Side-chain swaps in a minibinder for a Coemansia cysteine protease

A lone tryptophan marks the binding site on this target, a cysteine protease from Coemansia whose sequence here may cover just one domain. Facing it is a helical minibinder of 66 residues. All structures are modelled, so every effect on binding is a prediction rather than a measurement.

Target sequence: MFSRFKLKIGLDCPFTVASIAREGAGMRLRELHGQWTPNTDCAGGPVDQCYSRNPRFLVRTDQETTVFARLQTPHTDNLPLINVSVFAFDDAVLGEMCASSGSYTNSPQGVATRSTAIGKSGPAEYLVVASTWDHDVDASFVLYFYSEHSVDITPLF

Starting binder: VTWEEYAESPLSEEEFQAMIERNVEQFLAQQGGLTPEERKRFEPEFAESFFQFYLDVRREARRRRR

Predicted complex (target, then binder):
């Protein structure tokens, strides 16, 4: 009774839709699609050494810009525990993690990084990693990448 | 798989190790709800995972340049 009633209310809850709209207001948006598949081990957190197999996106900026990323798994009956993280990647050298959604969670809204500035020292490259805590996840995801200024985004897989 | 196998890294081995340690520390600090025992167990696994992540990403980048 309680969970079923709450699901109906949640489906009509305007705060989820309004929060996403306000969070990205006035920013450019790139919508990127991908998937985790079990037969390629394309999923997993840093436990069991699966992290390097997750989908990732190369982001390039020519100037300082505020960005944030939201990762969601729409139309998934059993929401996976997910995370989205951003790493510096200058000259094809992986560097420091500069943004992350934090704990792996299975929220209906997905997970999001806080707003952060990238490209503070001029043109720069970053990797955005969409990961699950568990390996063998079979799910499609959508990455919403918001930026104040235009960026180039290329999937790497 | 060793650092020298992909010998075009601009980082020294010391710089590479320090970078991995910082990323592991940041990632562990962000994971809420971990017990002290879980953090102790996960730290070496995270380090190995980020080590492999660095190598795979570097390998891919070198392939794309060629």
């Amino acid at each position: 009774m309680f969970s079923r009633f709450k699901l109906k209310i949640g489906l009509d809850c305007p705060f989820t839709v309004a929060s996403i709209a306000r969070e990205g207001a006035g920013m450019r948006l790139r919508e990127l699609h991908g998937q985790w598949t079990p037969n390629t081990d394309c999923a997993g957190g840093p436990v069991d050494q699966c992290y390097s197999r997750n989908p990732r996106f190369l982001v390039r900026t020519d100037q300082e810009t505020t960005v944030f990323a939201r990762l969601q798994t729409p139309h998934t009956d059993n929401l996976p525990l997910i995370n989205v993280s951003v790493f510096a990647f200058d000259d094809a050298v992986l560097g420091e993690m500069c943004a992350s959604s934090g704990s792996y969670t299975n929220s209906p809204q997905g997970v999001a990084t806080r707003s952060t500035a990238i490209g503070k020292s001029g043109p720069a490259e970053y990797l955005v990693v969409a990961s699950t805590w568990d390996h063998d996840v079979d799910a499609s995801f959508v990455l919403y990448f918001y930026s104040e200024h235009s960026v180039d985004i290329t999937p790497l897989f | 798989v060793t650092w020298e196998e992909y010998a075009e890294s601009p980082l020294s081995e010391e710089e590479f190790q320090a970078m991995i340690e910082r990323n592991v520390e940041q990632f562990l600090a962000q994971q809420g709800g971990l017990t002290p025992e879980e953090r102790k167990r996960f730290e070496p696994e995270f380090a190995e995972s980020f080590f492999q992540f660095y190598l795979d990403v570097r390998r891919e980048a070198r392939r794309r340049r060629r």

Each design swaps binder residues in the best design so far, initially the starting binder, and is compared with it.

The first design swaps methionine 19 to leucine and shows essentially no change in predicted affinity. In the binder's second helix, Met19 rests against target Gly95. Leucine keeps that contact and adds target Glu96, which binder Arg22 stops packing against. One medium-sized hydrophobic side chain seems to serve as well as the other, and methionine stays.

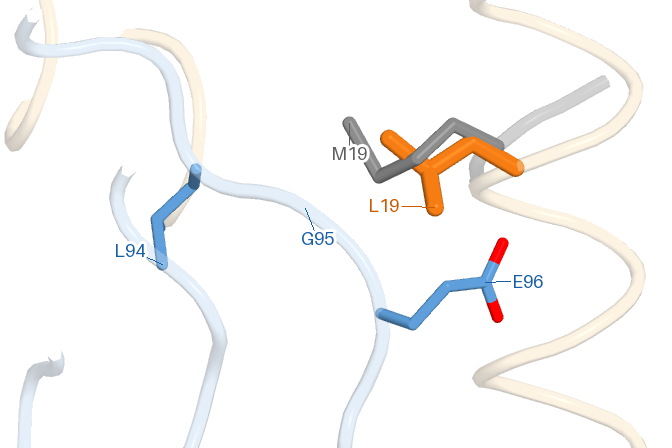
Methionine 19 to leucine beside target Leu94, Gly95 and Glu96, with the old side chain gray, the new one orange and the target's residues blue. Dashes in these pictures mark polar contacts in a single prediction; the description keeps to bonds found in a majority of the models.

The sequence containing phenylalanine 53 to lysine is predicted to bind far more loosely. Phe53, in the third helix, nestles among target Tyr51, Ser52, Phe87, Leu94 and Val129. With lysine, the model cannot place the binder reliably. Burying a charge in this largely hydrophobic pocket is probably too costly, so the swap is dropped.

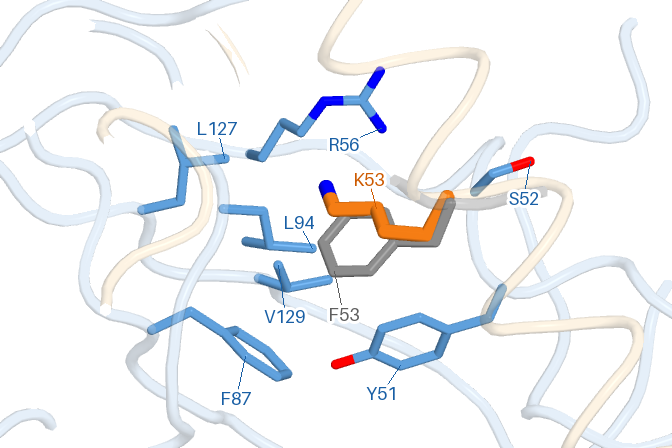
Phenylalanine 53 to lysine, laid onto the earlier pose, among target Tyr51, Phe87, Leu94 and Val129.

Here is what proline 10 to asparagine does: it lowers predicted affinity. Pro10 lies in a binder loop against target Val93, whereas asparagine finds no lasting partner. Proline's nonpolar ring likely suits valine better and may also steady the loop, so it remains.

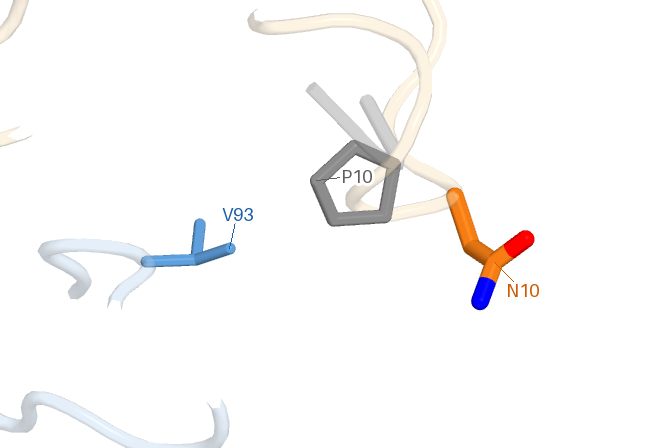
Proline 10 to asparagine near target Val93.

The glutamate 60 to leucine variant is expected to bind about as tightly as the best design so far. Glu60, in the third helix, forms a salt bridge with target Arg56. Leucine gives this up and leans on target Leu156 and Phe157 instead. The trade of charge pairing for hydrophobic contact appears even, and glutamate stays.

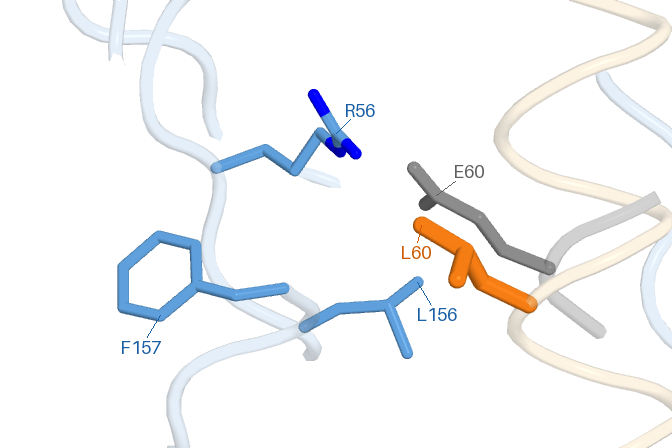
Glutamate 60 to leucine with target Arg56, Leu156 and Phe157.

Against the best design so far, the binder carrying phenylalanine 27 to serine and glycine 32 to tyrosine shows a large predicted loss of affinity. Phe27, in the second helix, covers target Pro46, Met97 and Tyr104, while the loop backbone at Gly32 hydrogen-bonds to target Ser103. The variant has no dependable pose. Serine may leave a hollow, or tyrosine may crowd the loop, but their effects cannot be separated. Both are dropped.

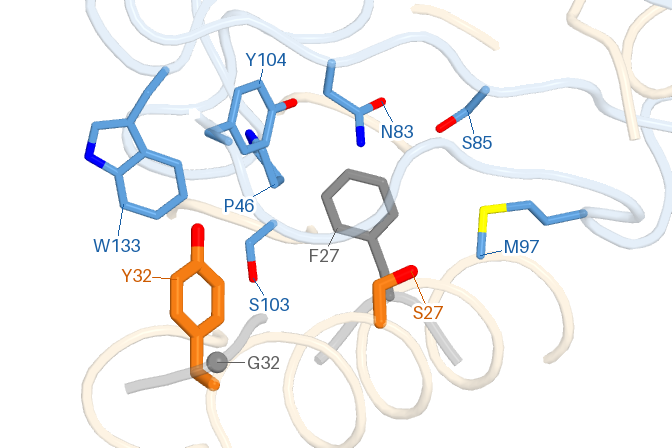
Phenylalanine 27 to serine and glycine 32 to tyrosine, laid onto the earlier pose, near target Pro46, Met97, Ser103 and Tyr104.

The sequence containing phenylalanine 46 to methionine is predicted to bind more tightly. In the third helix, Phe46 touches target Pro46, Val47 and Trp133, and methionine keeps only the proline and valine. Elsewhere, binder Asn23 gains target Phe87 and binder Phe53 gains target Leu127. A flexible side chain may let the helices settle more closely. This becomes the best design so far.

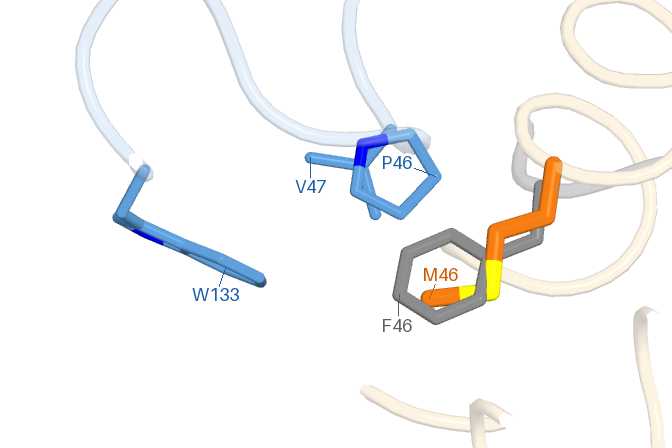
Phenylalanine 46 to methionine beside target Pro46, Val47 and Trp133.

Swapping methionine 19 to tyrosine together with alanine 61 to glutamate sharply lowers predicted affinity. Tyrosine keeps methionine's current contacts with target Leu94 and Gly95 and hydrogen-bonds to the Gly95 backbone, but binder Asn23 loses its own bond there. In the third helix, glutamate inherits alanine's place against target Phe89 and Ala92, an awkward setting for a charge. Either swap could be responsible, and neither is kept.

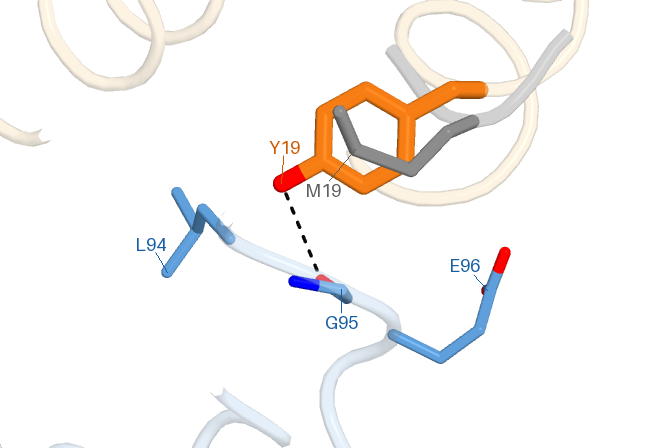
Methionine 19 to tyrosine beside target Leu94, Gly95 and Glu96.

The variant with methionine 19 to arginine and valine 57 to glutamine is expected to bind much less tightly. Arginine hydrogen-bonds to the backbone of target Leu94, where methionine only packed. Val57, in the third helix, fits against target Arg56, Phe89 and Leu127, and glutamine loses the arginine contact. Both swaps put polar groups beside hydrophobic surface, so either may do the harm. The pair is set aside.

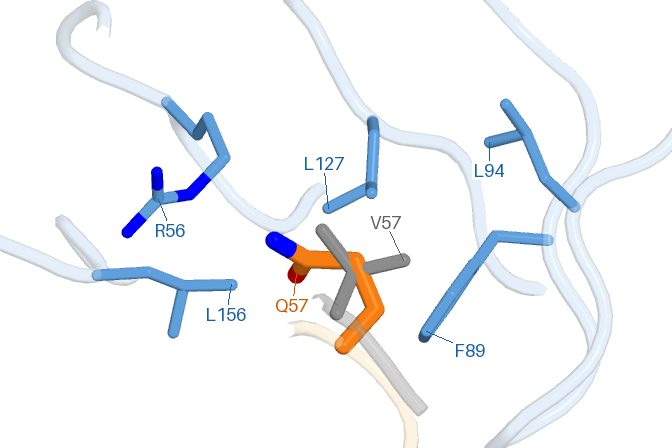
Valine 57 to glutamine among target Arg56, Phe89 and Leu127.

Compared with the best design so far, the binder carrying phenylalanine 27 to methionine and alanine 61 to glycine shows a predicted gain in affinity. Met27 retains target Pro46 and Met97 and exchanges target Tyr104 for Tyr51. Gly61 leaves target Phe89 and only grazes Ala92. Methionine may mould better to its patch, or glycine may let the third helix approach, but neither can be credited alone. Both are carried forward.

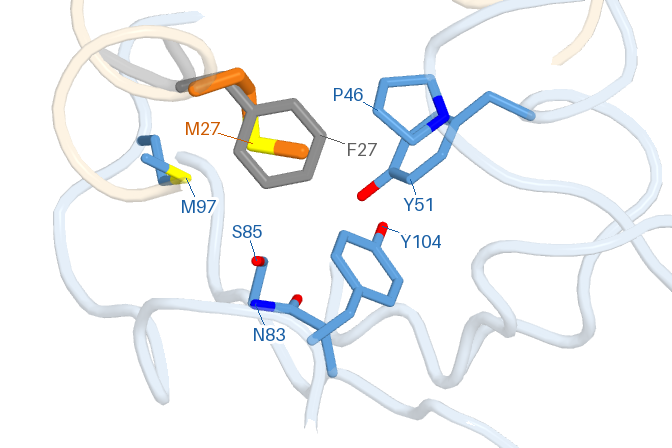
Phenylalanine 27 to methionine near target Pro46, Tyr51, Met97 and Tyr104.

The sequence containing asparagine 23 to serine is predicted to bind far more loosely. From the second helix, Asn23 hydrogen-bonds to the backbone of target Gly95 and Met97 and touches Phe87 and Glu96. Serine merely rests against Met97. An asparagine amide can both donate and accept hydrogen bonds, and the shorter serine probably cannot bridge this loop. Asparagine stays.

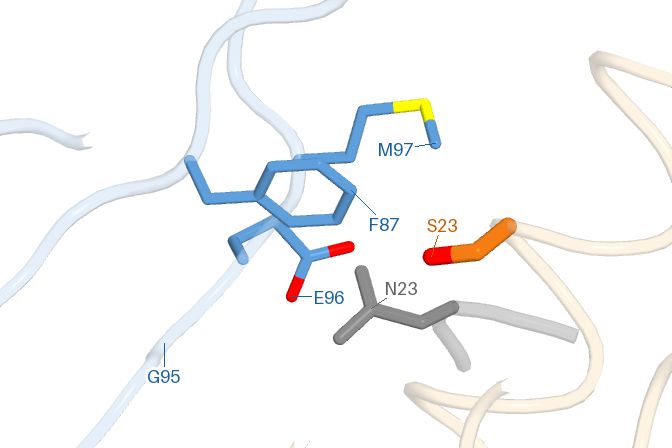
Asparagine 23 to serine with target Phe87, Gly95, Glu96 and Met97.

Here is what phenylalanine 53 to tyrosine does: it greatly lowers predicted affinity. The added hydroxyl comes with a hydrogen bond to the backbone of target Tyr51, but the side chain loses target Phe87 and Leu94. Farther off, binder Gln26 and Gln30 lose bonds to the target backbone. As with lysine, the pocket seems to resist a polar tip, and phenylalanine remains.

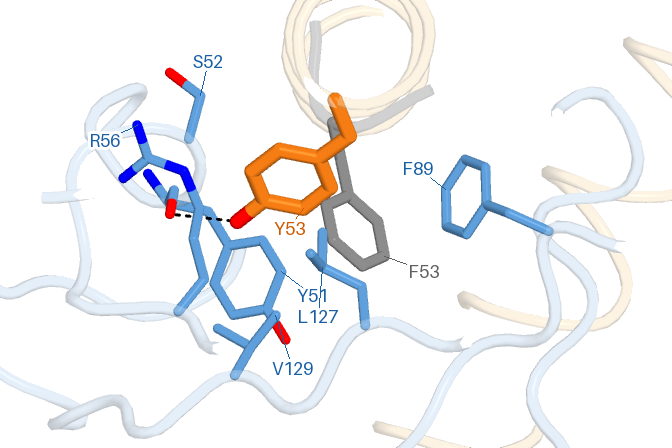
Phenylalanine 53 to tyrosine, with the old binder laid onto the new pose, near target Tyr51, Ser52, Arg56, Leu127 and Val129.

The valine 57 to isoleucine variant is expected to bind much less tightly than the best design so far. Isoleucine keeps target Arg56, Phe89 and Leu127 and adds Leu94, so its own contacts do not explain the result. Binder Leu11, Arg22 and Asn23 all lose packing, which suggests that the extra carbon wedges the surfaces apart. Valine is retained.

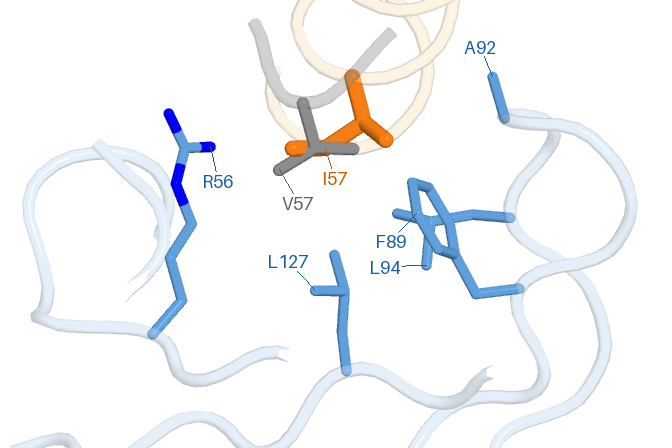
Valine 57 to isoleucine among target Arg56, Phe89, Leu94 and Leu127.

Relative to the best design so far, the binder carrying glycine 32 to threonine shows a gain in predicted affinity. Threonine preserves the backbone hydrogen bond to target Ser103 and adds a side-chain bond to the same residue. Next door, binder Gln31 picks up target Gly102 and Tyr104. A small hydroxyl-bearing residue seems to fasten the two loops together, and the swap is carried forward.

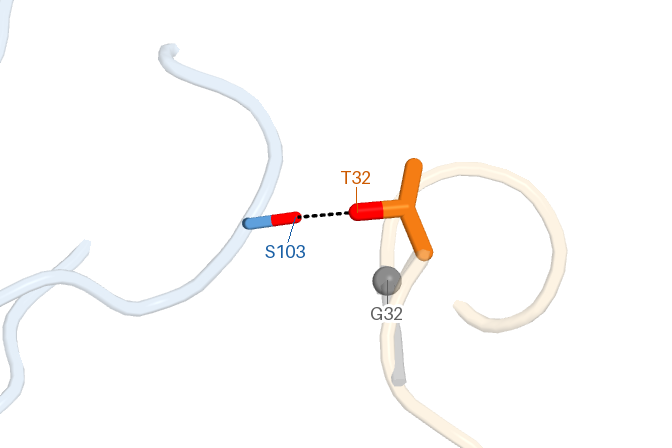
Glycine 32 to threonine beside target Ser103.

The sequence containing glutamine 31 to tryptophan is predicted to bind far more loosely. Gln31, in that same binder loop, hydrogen-bonds to the backbone of target Gly102 and Tyr104 while lying against Tyr104 and Trp133. Tryptophan spreads onto target Pro46 and Ser103 as well, but forms neither bond. Broader packing apparently cannot replace the amide, so glutamine stays.

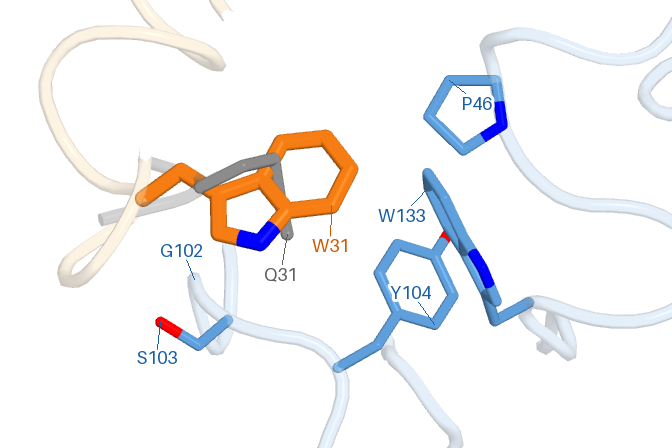
Glutamine 31 to tryptophan near target Pro46, Gly102, Ser103, Tyr104 and Trp133.

Swapping arginine 58 to leucine lowers predicted affinity. Arg58 reaches from the third helix to hydrogen-bond with the backbone of target Asp91. Leucine only brushes target Ala92 and Val93. This loop edge probably needs a long hydrogen-bond donor, and arginine is kept.

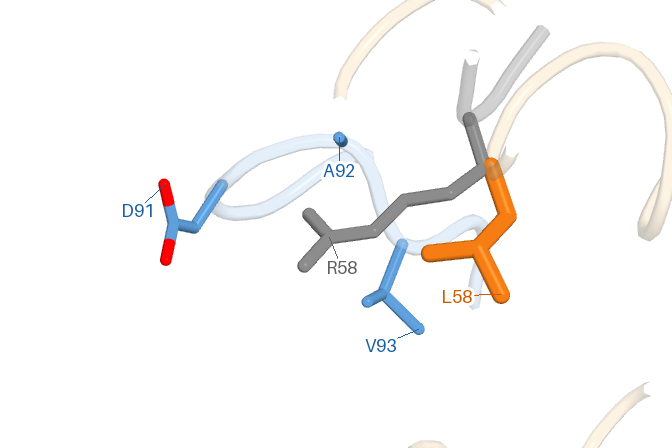
Arginine 58 to leucine beside target Asp91, Ala92 and Val93.

The variant with methionine 19 to tryptophan and glutamine 31 to leucine is expected to bind much less tightly. Trp19 adds hydrogen bonds to the backbone of target Leu94 and Gly95, yet binder Asn23 again loses its bond to Gly95. Leu31 still lies against target Tyr104 and Trp133 but lacks glutamine's hydrogen bonds. Both echo earlier losses, though neither is isolated here, and both are dropped.

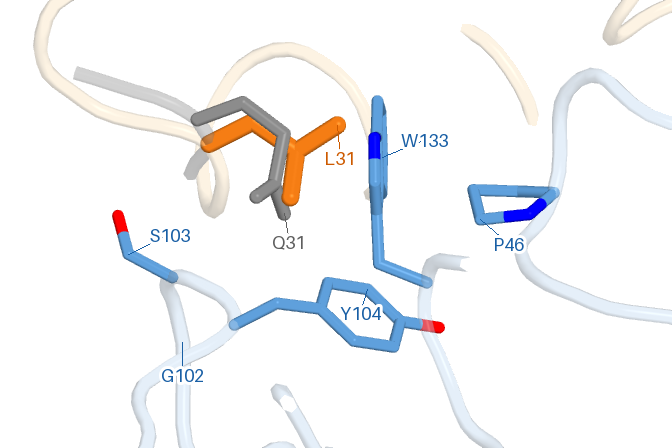
Glutamine 31 to leucine near target Gly102, Tyr104 and Trp133.

Against the best design so far, the binder carrying glutamine 52 to serine and phenylalanine 53 to asparagine shows a large predicted loss of affinity. In the third helix, Gln52 scarcely meets target Ser52, and its replacement makes no lasting contact. Asn53 hydrogen-bonds to that target serine but abandons the rest of the pocket. Given the other swaps at position 53, the missing ring is the likelier cause. Neither swap is kept.

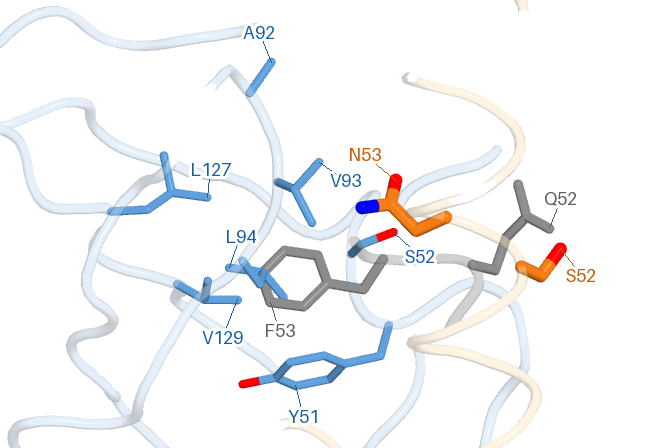
Glutamine 52 to serine and phenylalanine 53 to asparagine near target Tyr51, Ser52, Leu94, Leu127 and Val129.

The sequence containing glutamine 26 to aspartate is predicted to bind far more loosely. Gln26, in the second helix, lies against target Met97 and hydrogen-bonds to its backbone, whereas aspartate hardly reaches it. Aspartate is shorter, cannot donate a hydrogen bond from its charged side chain, and may be repelled by nearby target Glu96. Glutamine remains.

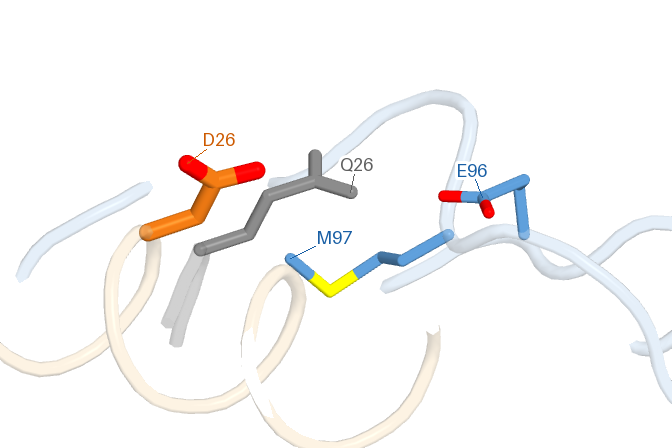
Glutamine 26 to aspartate beside target Glu96 and Met97.

The best design overall combines phenylalanine 46 to methionine, phenylalanine 27 to methionine, alanine 61 to glycine and glycine 32 to threonine. It is predicted to bind far more tightly than the starting binder, with a confidently modelled interface.

Final binder: VTWEEYAESPLSEEEFQAMIERNVEQMLAQQTGLTPEERKRFEPEMAESFFQFYLDVRREGRRRRR

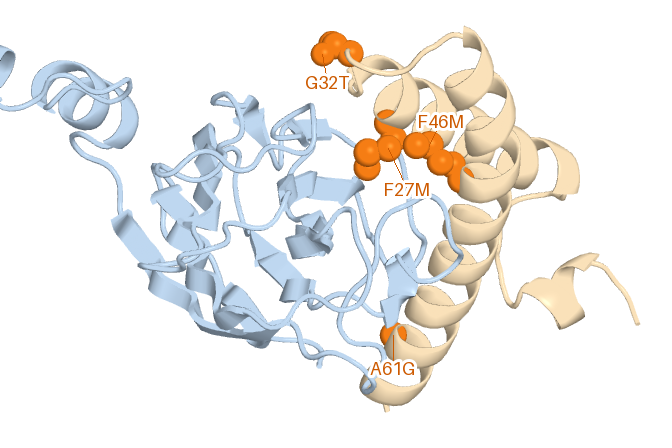
The final complex, with the target pale blue, the binder pale orange and the side chains that differ from the start as orange spheres.

For this target, the predictions favor a closely fitted hydrophobic center: binder Phe53 in the pocket lined by target Tyr51, Phe87, Leu94, Leu127 and Val129, with compact binder Val57 beside it. They favor methionine at binder position 46, against target Pro46 and Val47, and methionine at 27 paired with glycine at 61. Binder Pro10 suits target Val93.

Around that center, they favor polar side chains that reach the target's loop backbone, namely binder Asn23, Gln26, Gln31 and Arg58, along with binder Thr32 bonding to target Ser103. Binder position 19 accepts methionine or leucine, and 60 accepts glutamate or leucine. They disfavor polar groups at 53, extra bulk at 57, and shortening the backbone-bonding side chains or making them hydrophobic. Large residues at 19 also look risky, although they appear only alongside other swaps.